Antibody Fv variants against a PH domain-containing protein from Thermus

Target sequence: MEKVLIFETEEAKVRWMKALEKATFGRALAEEDHGWPKPALRIRGATPSQIMAASTWAGFEPVWEG

Starting Fv, with each chain numbered sequentially: VH: EVQLVQSGAEVKKPGSSVKVSCKASGGSFRKHLISWVRQAPGQGLEWMGGIIQIVDMINYAQKFQGRVTITADESTSTAYMELSSLRSEDTAVYYCARNFEFSPGFASWGQGTLVTVSS VL: NFMLTQPHSVSESPGKTVTISCTRSSGSIGGYNVYWYQQRPGSAPTTVIYRNDERPSGVPDRFSGSIDSSSNSASLTISGLKTEDEADYYCQSNDVDEEAIVFGGGTKLTVL

Co-folded model of the target and the binder:
């Protein structure tokens, strides 16, 4: 599944990316999307449950752009 | 409200293993972080590890890596913590706890299980 | 791993206000949320503050939490102190890099 996620800070983005790597066993692809005014990631290869698990460990839920 | 009910107290000899269960009722189980936290007599709280069953995400505190195994059984909504190679220093109350949604902070705690390790 | 340092004990009279500190040894206190737990003797902990300053349902508004970036610490403040508030209090935070959830050492609150 491909999603664009928006973060309040670069630090929050990095924290969430690391949690996603753990939740997907390194299988998800997360790429920076510089076309947004806030830090943003484009996500592929993560299920909704894996995104939720990443948010649990990171301690917040990023905003989906859609 | 989720209730977490743990198995009963155990007395163990050094060198053996103990497996404590934590059954969840009244709420969802598999999507939440279920953690194990211990407390030695007169001491503070110590996180041992946790599991998010639906994604097979298991994290262990470094101190317990190699001695602790955390598992879950979705069909019974039960999490388990097994601690091997027991020593007297492992005498403690062992708690399970379930997180707040989208948070590693704990919302609900089990009643605790006393494990006594003595010769 | 990082450490969370709390005073060993604090005491205060009923009706007064007490503040319990929780100082983070490495990394920014503001980088991760802080949680606070109350534990009465012989009982399991219960949560009194989550996400730095939010109260779970049923927790009186005289319990409050705050973050101070300049001292790299969190605080639990209990106003209008009651004898029933006598308990041990623990702060908690985490670190994704260290794959760790860490508790503070605990603070015994005595209400005299």
């Amino acid at each position: 599944m491909e999603k664009v996620l928006i973060f309040e800070t670069e630090e929050a983005k990095v924290r969430w990316m690391k949690a996603l790597e753990k939740a997907t066993f390194g299988r998800a692809l997360a790429e920076e999307d510089h076309g947004w005014p806030k830090p943003a990631l484009r996500i592929r290869g993560a299920t909704p449950s894996q995104i939720m698990a990443a948010s649990t460990w990171a301690g917040f839920e990023p905003v989906w752009e859609g | 409200e989720v209730q977490l009910v743990q198995s009963g107290a155990e007395v163990k000899k050094p060198g053996s293993s103990v497996k404590v269960s934590c059954k969840a009722s009244g709420g969802s189980f598999r999507k939440h972080l279920i953690s194990w936290v211990r407390q030695a007599p007169g001491q503070g709280l110590e996180w041992m590890g946790g599991i998010i069953q639906i994604v097979d995400m298991i994290n262990y505190a470094q101190k317990f890596q190699g001695r602790v195994t955390i598992t879950a059984d979705e069909s019974t909504s039960t999490a388990y913590m097994e601690l091997s190679s027991l020593r007297s220093e492992d005498t403690a109350v062992y708690y399970c706890a379930r997180n707040f949604e989208f948070s590693p902070g704990f919302a609900s705690w089990g009643q605790g299980t006393l494990v006594t390790v003595s010769s | 791993n990082f450490m969370l340092t709390q005073p060993h004990s604090v005491s205060e009279s009923p009706g007064k206000t007490v503040t319990i500190s929780c100082t983070r040894s490495s990394g920014s206190i503001g980088g991760y949320n802080v949680y606070w737990y109350q534990q009465r003797p012989g009982s399991a902990p219960t949560t009194v503050i989550y996400r730095n300053d939010e109260r779970p349902s049923g927790v009186p508004d005289r319990f409050s939490g705050s973050i101070d970036s300049s001292s790299n610490s969190a605080s639990l403040t209990i106003s209008g102190l009651k004898t029933e508030d006598e308990a041990d209090y623990y702060c908690q935070s985490n670190d994704v890099d260290e794959e760790a959830i860490v508790f503070g050492g605990g603070t015994k609150l005595t209400v005299l």

All structures and binding outcomes described here are computed predictions, not measurements.

1. What happens to predicted binding in the light-chain A100V variant? Prediction: It likely goes up. This CDR-L3 residue only grazes target W57, as either alanine or valine. Nearby, light-chain E99 comes to rest against W57 and loses its salt bridge to target K22, while light-chain D97 stops packing against target K18. The branched valine may help by reshaping the loop. This variant becomes the current lead.

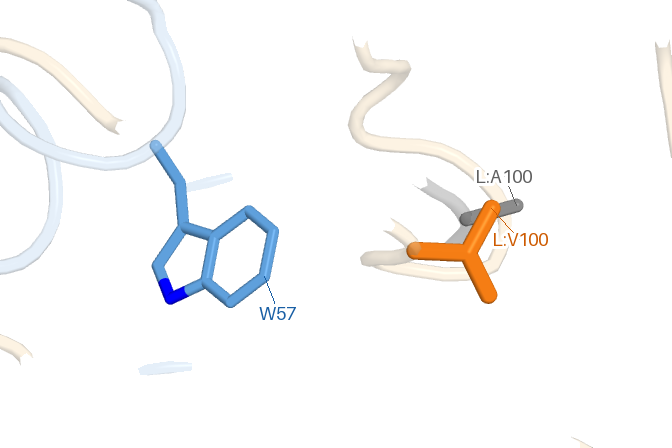
Light-chain A100V beside target W57, with the old side chain gray, the new one orange and the target blue. The close-ups each come from a single predicted structure, whose polar contacts are dashed; only those that persist from model to model count as bonds in the text.

2. Is the heavy-chain N99D variant predicted to bind the target more strongly? Prediction: No, it appears to bind more weakly. Both side chains make only marginal contact with target T56 from CDR-H3. Light-chain D97 regains its packing against target K18 but loses a backbone hydrogen bond to target K22, and light-chain E99 trades target W57 for the K22 salt bridge. The added charge may act indirectly, and the mutation is dropped.

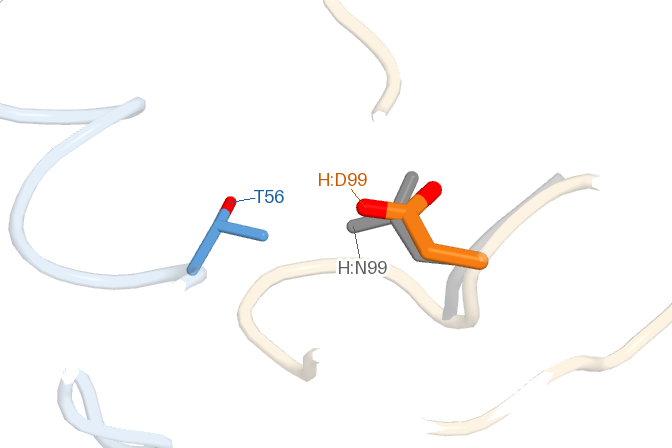
Heavy-chain N99D with target T56.

3. Is light-chain R51Y/V96L expected to strengthen binding to the target? Prediction: No, modelled binding gets weaker. Light-chain position 51, in CDR-L2, brushes target G59 before and after. In CDR-L3, leucine keeps valine's contacts with target R15, A19 and W57, loses K18 and adds a backbone hydrogen bond to K22. Either mutation could be responsible, and neither is kept.

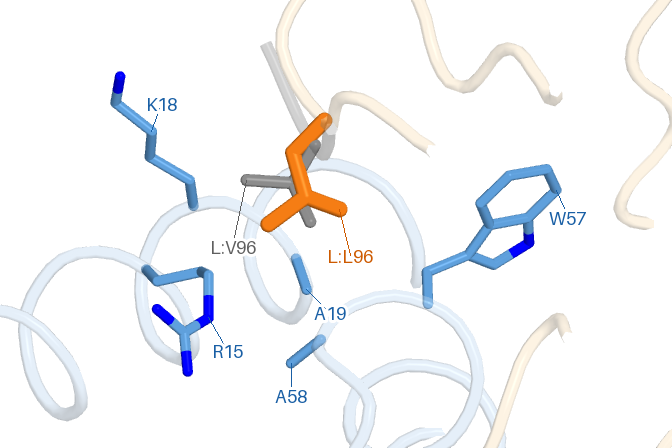
Light-chain V96L among target R15, K18, A19, W57 and A58.

4. What happens to predicted binding with heavy-chain E101K/light-chain G31Y? Prediction: It likely rises. In CDR-L1, tyrosine preserves glycine's backbone hydrogen bond to target R15 and adds packing against target E11. Heavy-chain position 101, in CDR-H3, has no persistent target contact with either charge. The added ring surface or the charge reversal could help, but their effects are not separated here. Both mutations join the current lead.

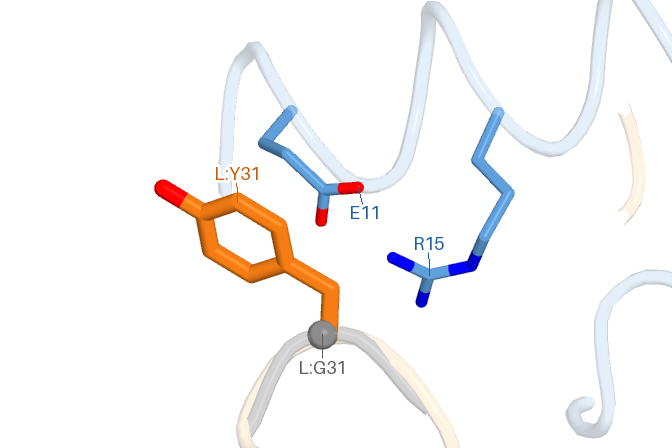
Light-chain G31Y with target E11 and R15.

5. Is the light-chain D97R variant predicted to bind more strongly? Prediction: No, it appears to bind far more weakly. The CDR-L3 aspartate forms a salt bridge with target K18. Arginine still lies against K18 and makes a backbone hydrogen bond to target K22, but the bridge is gone, and light-chain V96 also loses K18. Replacing an attractive pair with two positive charges is a plausible cause. The aspartate stays.

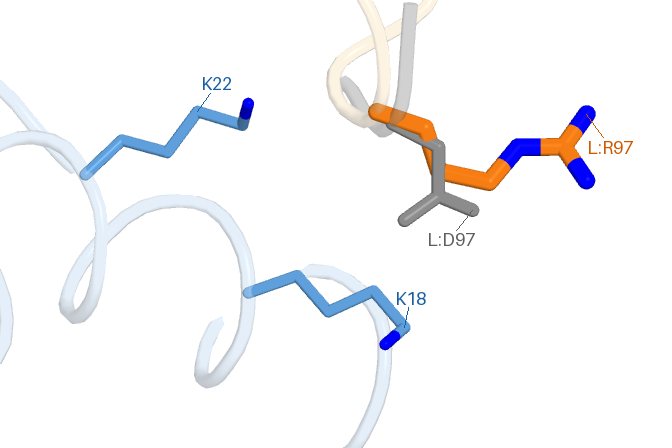
Light-chain D97R with target K18 and K22.

6. Does heavy-chain I52V/D56I strengthen the modelled binding? Prediction: No, it is expected to get much weaker. Heavy-chain I52, in CDR-H2, sits against target A53, which the shorter valine scarcely reaches. Position 56 in the same loop only skims target F25 with either side chain. Lost hydrophobic packing may explain the drop, although removing the aspartate could also matter. The current lead is unchanged.

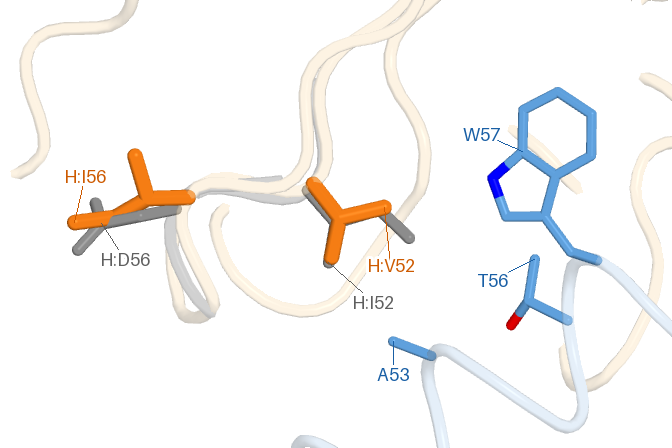
Heavy-chain I52V/D56I with target A53, T56 and W57.

7. What happens to predicted binding in the light-chain Y32F variant? Prediction: It likely goes down. Both rings lie against target R15 from CDR-L1, so the contacts do not explain the difference. The mutation removes only a hydroxyl, which suggests that this polar group is useful near the charged target surface. Tyrosine is retained.

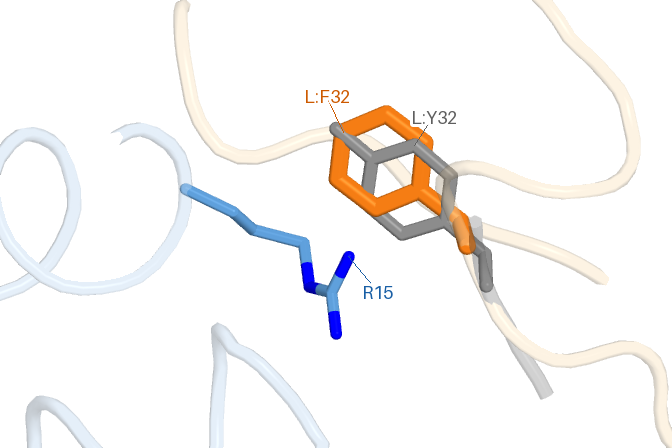
Light-chain Y32F beside target R15.

8. Is the light-chain V96I variant predicted to bind more strongly? Prediction: No, it appears comparable. Isoleucine keeps this CDR-L3 position against target K18, A19 and W57, while exchanging R15 for A58. Both side chains are hydrophobic and branch close to the backbone, and the site seems to accept the extra carbon without benefiting from it. The current lead keeps valine.

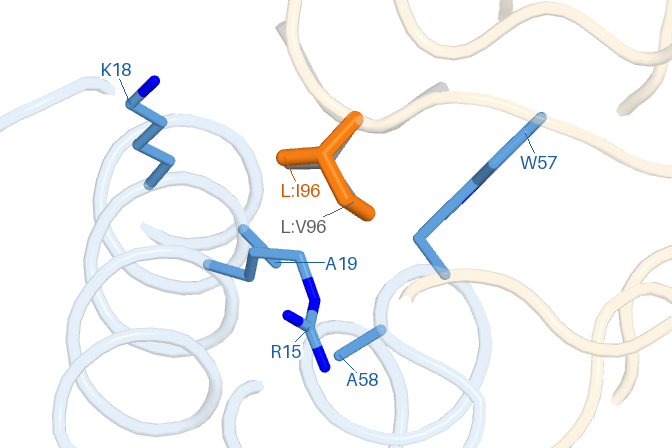
Light-chain V96I among target R15, K18, A19, W57 and A58.

9. Is heavy-chain D56R/F102Y expected to strengthen binding? Prediction: No, computed binding stays about the same. In CDR-H3, tyrosine retains phenylalanine's packing against target M52 and E61 and adds S55. It also gains a hydrogen bond to E61 and a backbone-to-backbone one with target F60. Heavy-chain position 56 remains at the fringe of target F25. The new bonds may merely repay the cost of displacing water, or the mutations may offset each other. Neither is carried forward.

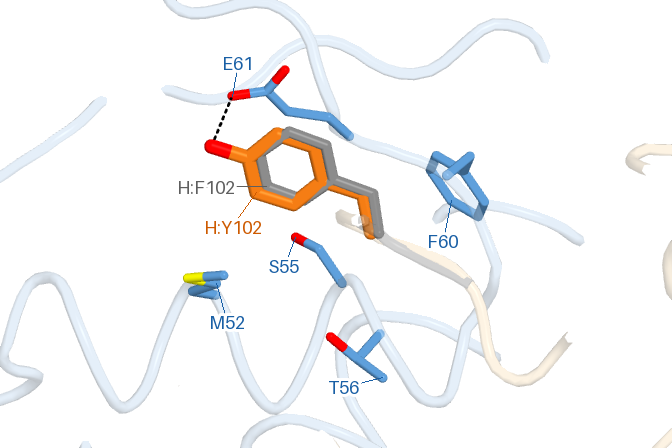
Heavy-chain F102Y with target M52, S55, T56, F60 and E61.

10. What happens to predicted binding in the heavy-chain P104N variant? Prediction: It likely falls sharply. The CDR-H3 proline lightly touches target T56, W57 and G59, whereas asparagine hydrogen bonds to the backbone of T56 and W57. Heavy-chain D56 gains packing against target F25, but heavy-chain L33 loses W57. Proline's rigid ring may maintain a loop shape worth more than the added bonds. The mutation is discarded.

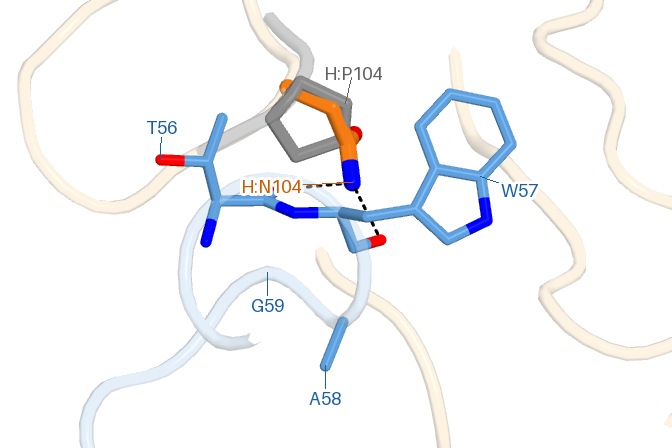
Heavy-chain P104N with target T56, W57, A58 and G59.

11. Is the light-chain E99P variant predicted to bind more strongly? Prediction: Yes, it appears to. In the current lead, this CDR-L3 glutamate rests against target K22 without a salt bridge. Proline keeps that contact and adds target W57, although light-chain V96 loses target K18. A compact nonpolar ring suits the tryptophan surface and may also steady the loop. E99P enters the current lead.

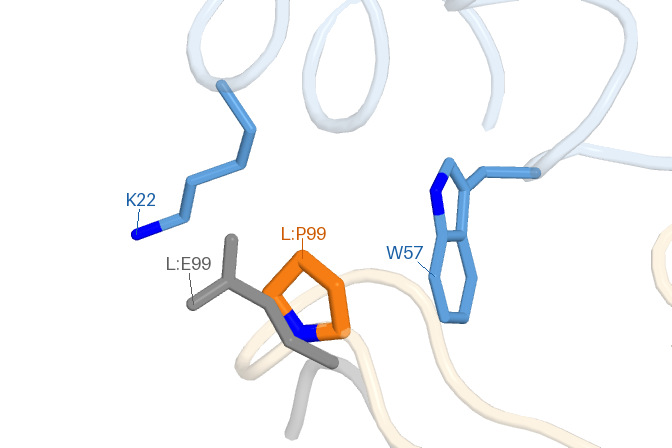
Light-chain E99P with target K22 and W57.

12. Does heavy-chain S103R strengthen the modelled binding? Prediction: No, it is expected to weaken greatly. Serine and arginine both make only glancing contact with target T56 and G59, so the contacts leave this result unexplained. A long, charged side chain may be hard to accommodate in this part of CDR-H3. Serine stays.

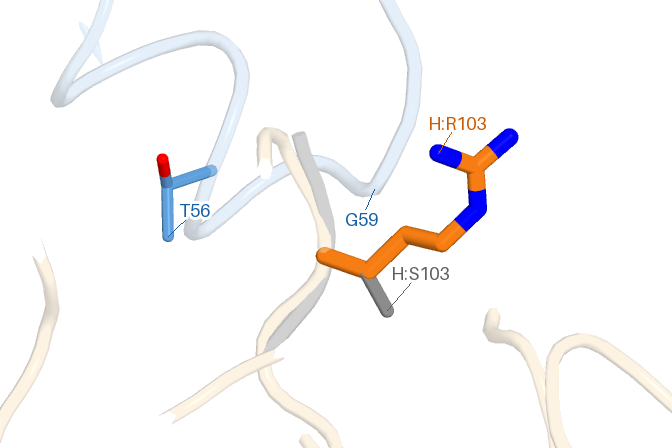
Heavy-chain S103R with target T56 and G59.

13. What happens to predicted binding in the heavy-chain P104H variant? Prediction: It likely drops steeply. In place of proline's light contacts, histidine presses against target W57 and hydrogen bonds to its backbone, while light-chain V96 loses target A19. As with asparagine, more direct contact accompanies a much poorer result, supporting the inference that proline shapes CDR-H3. The current lead stands.

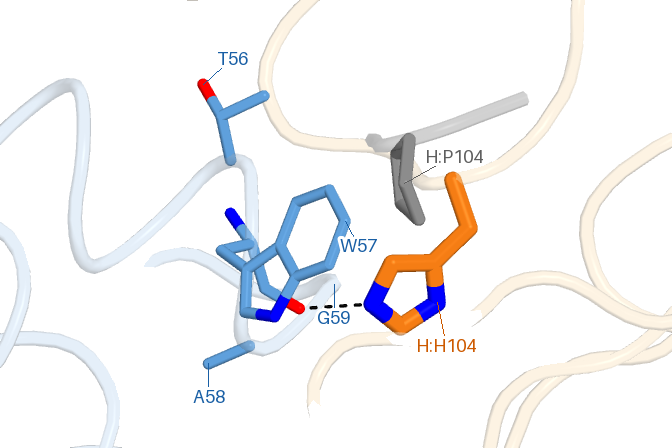
Heavy-chain P104H with target T56, W57, A58 and G59.

14. Is the heavy-chain F102Y/light-chain V96Y variant predicted to bind more strongly? Prediction: No, it appears to bind far more weakly. Heavy-chain Y102 keeps its packing and again hydrogen bonds to target F60 and E61. Light-chain Y96 keeps target R15 and gains K18 but gives up A19 and W57. Light-chain Y32 also loses R15, and light-chain D97 loses its backbone hydrogen bond to target K22, though heavy-chain P104 settles against W57. Since F102Y is tolerated in variant 9, the bulky CDR-L3 tyrosine is the likelier cause, but it is not tested alone. Both mutations are dropped.

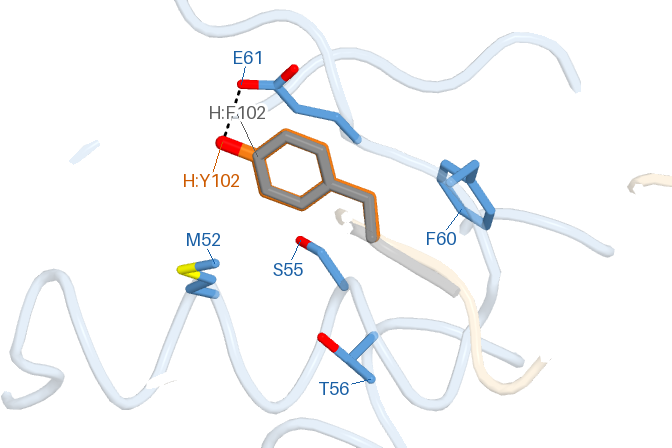
Heavy-chain F102Y with target M52, S55, T56, F60 and E61.

15. Is light-chain Y31G/V96I expected to strengthen binding? Prediction: No, modelled binding stays about the same. Returning to glycine removes the contact with target E11 but preserves the backbone hydrogen bond to target R15. Isoleucine holds target A19 and W57 and swaps R15 for K18. With V96I alone neutral in variant 8, this hints that the E11 contact contributes little here. The current lead is unchanged.

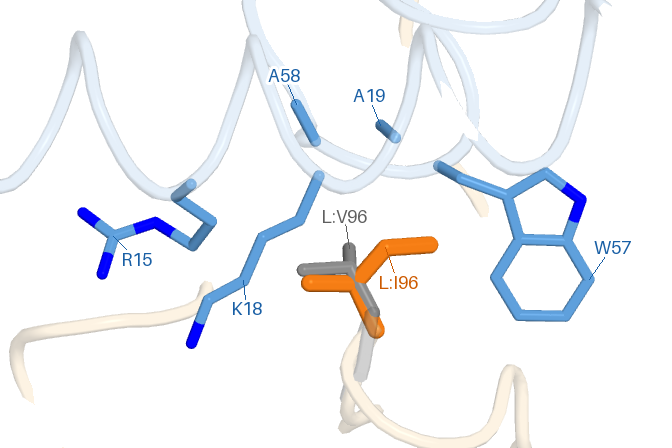
Light-chain V96I among target R15, K18, A19, W57 and A58.

16. What happens to predicted binding in the light-chain Y31E variant? Prediction: It likely stays put. Glutamate gives up target E11, lies along target R15 and forms a salt bridge with it, while light-chain V96 regains target K18. The backbone hydrogen bond to R15 persists with glycine, tyrosine and glutamate, which may explain why this position is so tolerant. The current lead keeps tyrosine.

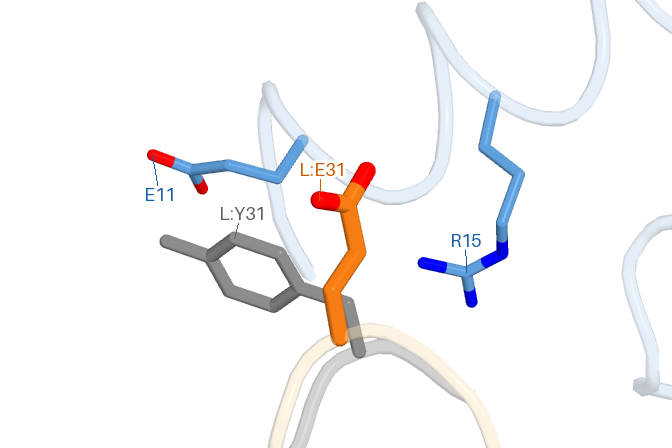
Light-chain Y31E with target E11 and R15.

17. Is the heavy-chain M57P variant predicted to bind more strongly? Prediction: No, it appears to bind far more weakly. The CDR-H2 methionine spans target K22, A23 and W57. The proline variant cannot be placed reliably on the target, so its contacts are unknown. Proline probably lacks the reach to cover this patch and may distort the backbone. Methionine is retained.

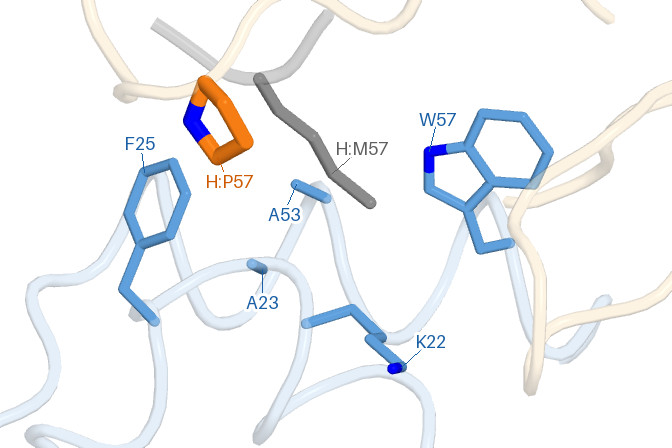
Heavy-chain M57P with target K22, A23, F25, A53 and W57.

The best design overall combines heavy-chain E101K with light-chain G31Y/E99P/A100V. It is predicted to bind far better than the starting Fv, and its interface is modelled with confidence.

Final sequence: VH: EVQLVQSGAEVKKPGSSVKVSCKASGGSFRKHLISWVRQAPGQGLEWMGGIIQIVDMINYAQKFQGRVTITADESTSTAYMELSSLRSEDTAVYYCARNFKFSPGFASWGQGTLVTVSS VL: NFMLTQPHSVSESPGKTVTISCTRSSGSIGYYNVYWYQQRPGSAPTTVIYRNDERPSGVPDRFSGSIDSSSNSASLTISGLKTEDEADYYCQSNDVDEPVIVFGGGTKLTVL

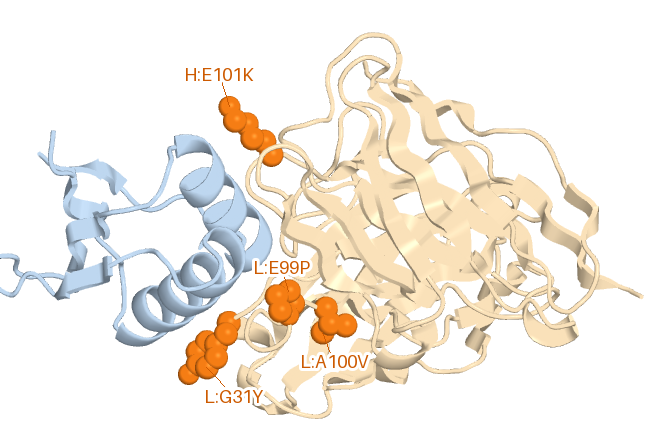
The whole final complex, with the target pale blue, the binder pale orange and side chains that differ from the start as orange spheres.

The predictions favor a binder that surrounds target W57 with largely nonpolar side chains. Heavy-chain L33, W47, M57 and N59 and light-chain V96, P99 and I101 all meet it, while light-chain N94 and N33 hydrogen bond to the target backbone at W57 and G59, respectively. In CDR-L3, the favored choices are valine or isoleucine at 96, proline at 99 and valine at 100.

Along the target's positively charged helix, the predictions favor an acidic light-chain D97 opposite K18 and tyrosine at light-chain 32 against R15, while light-chain 31 accepts varied side chains. Hydrophobic heavy-chain I52, I54 and V55 cover target S49, Q50 and A53. An aromatic ring at heavy-chain 102 meets target M52, S55 and E61, and heavy-chain K31 and K101 also reach M52 in the final model.

The predictions argue against arginine at light-chain 97 or heavy-chain 103, aspartate at heavy-chain 99, proline at heavy-chain 57, and trading heavy-chain P104 for a hydrogen-bonding side chain. Shortening heavy-chain I52 and placing leucine or tyrosine at light-chain 96 also look risky, though that evidence comes from paired mutations. Overall, they appear to favor close packing and preserved loop shape over additional hydrogen bonds.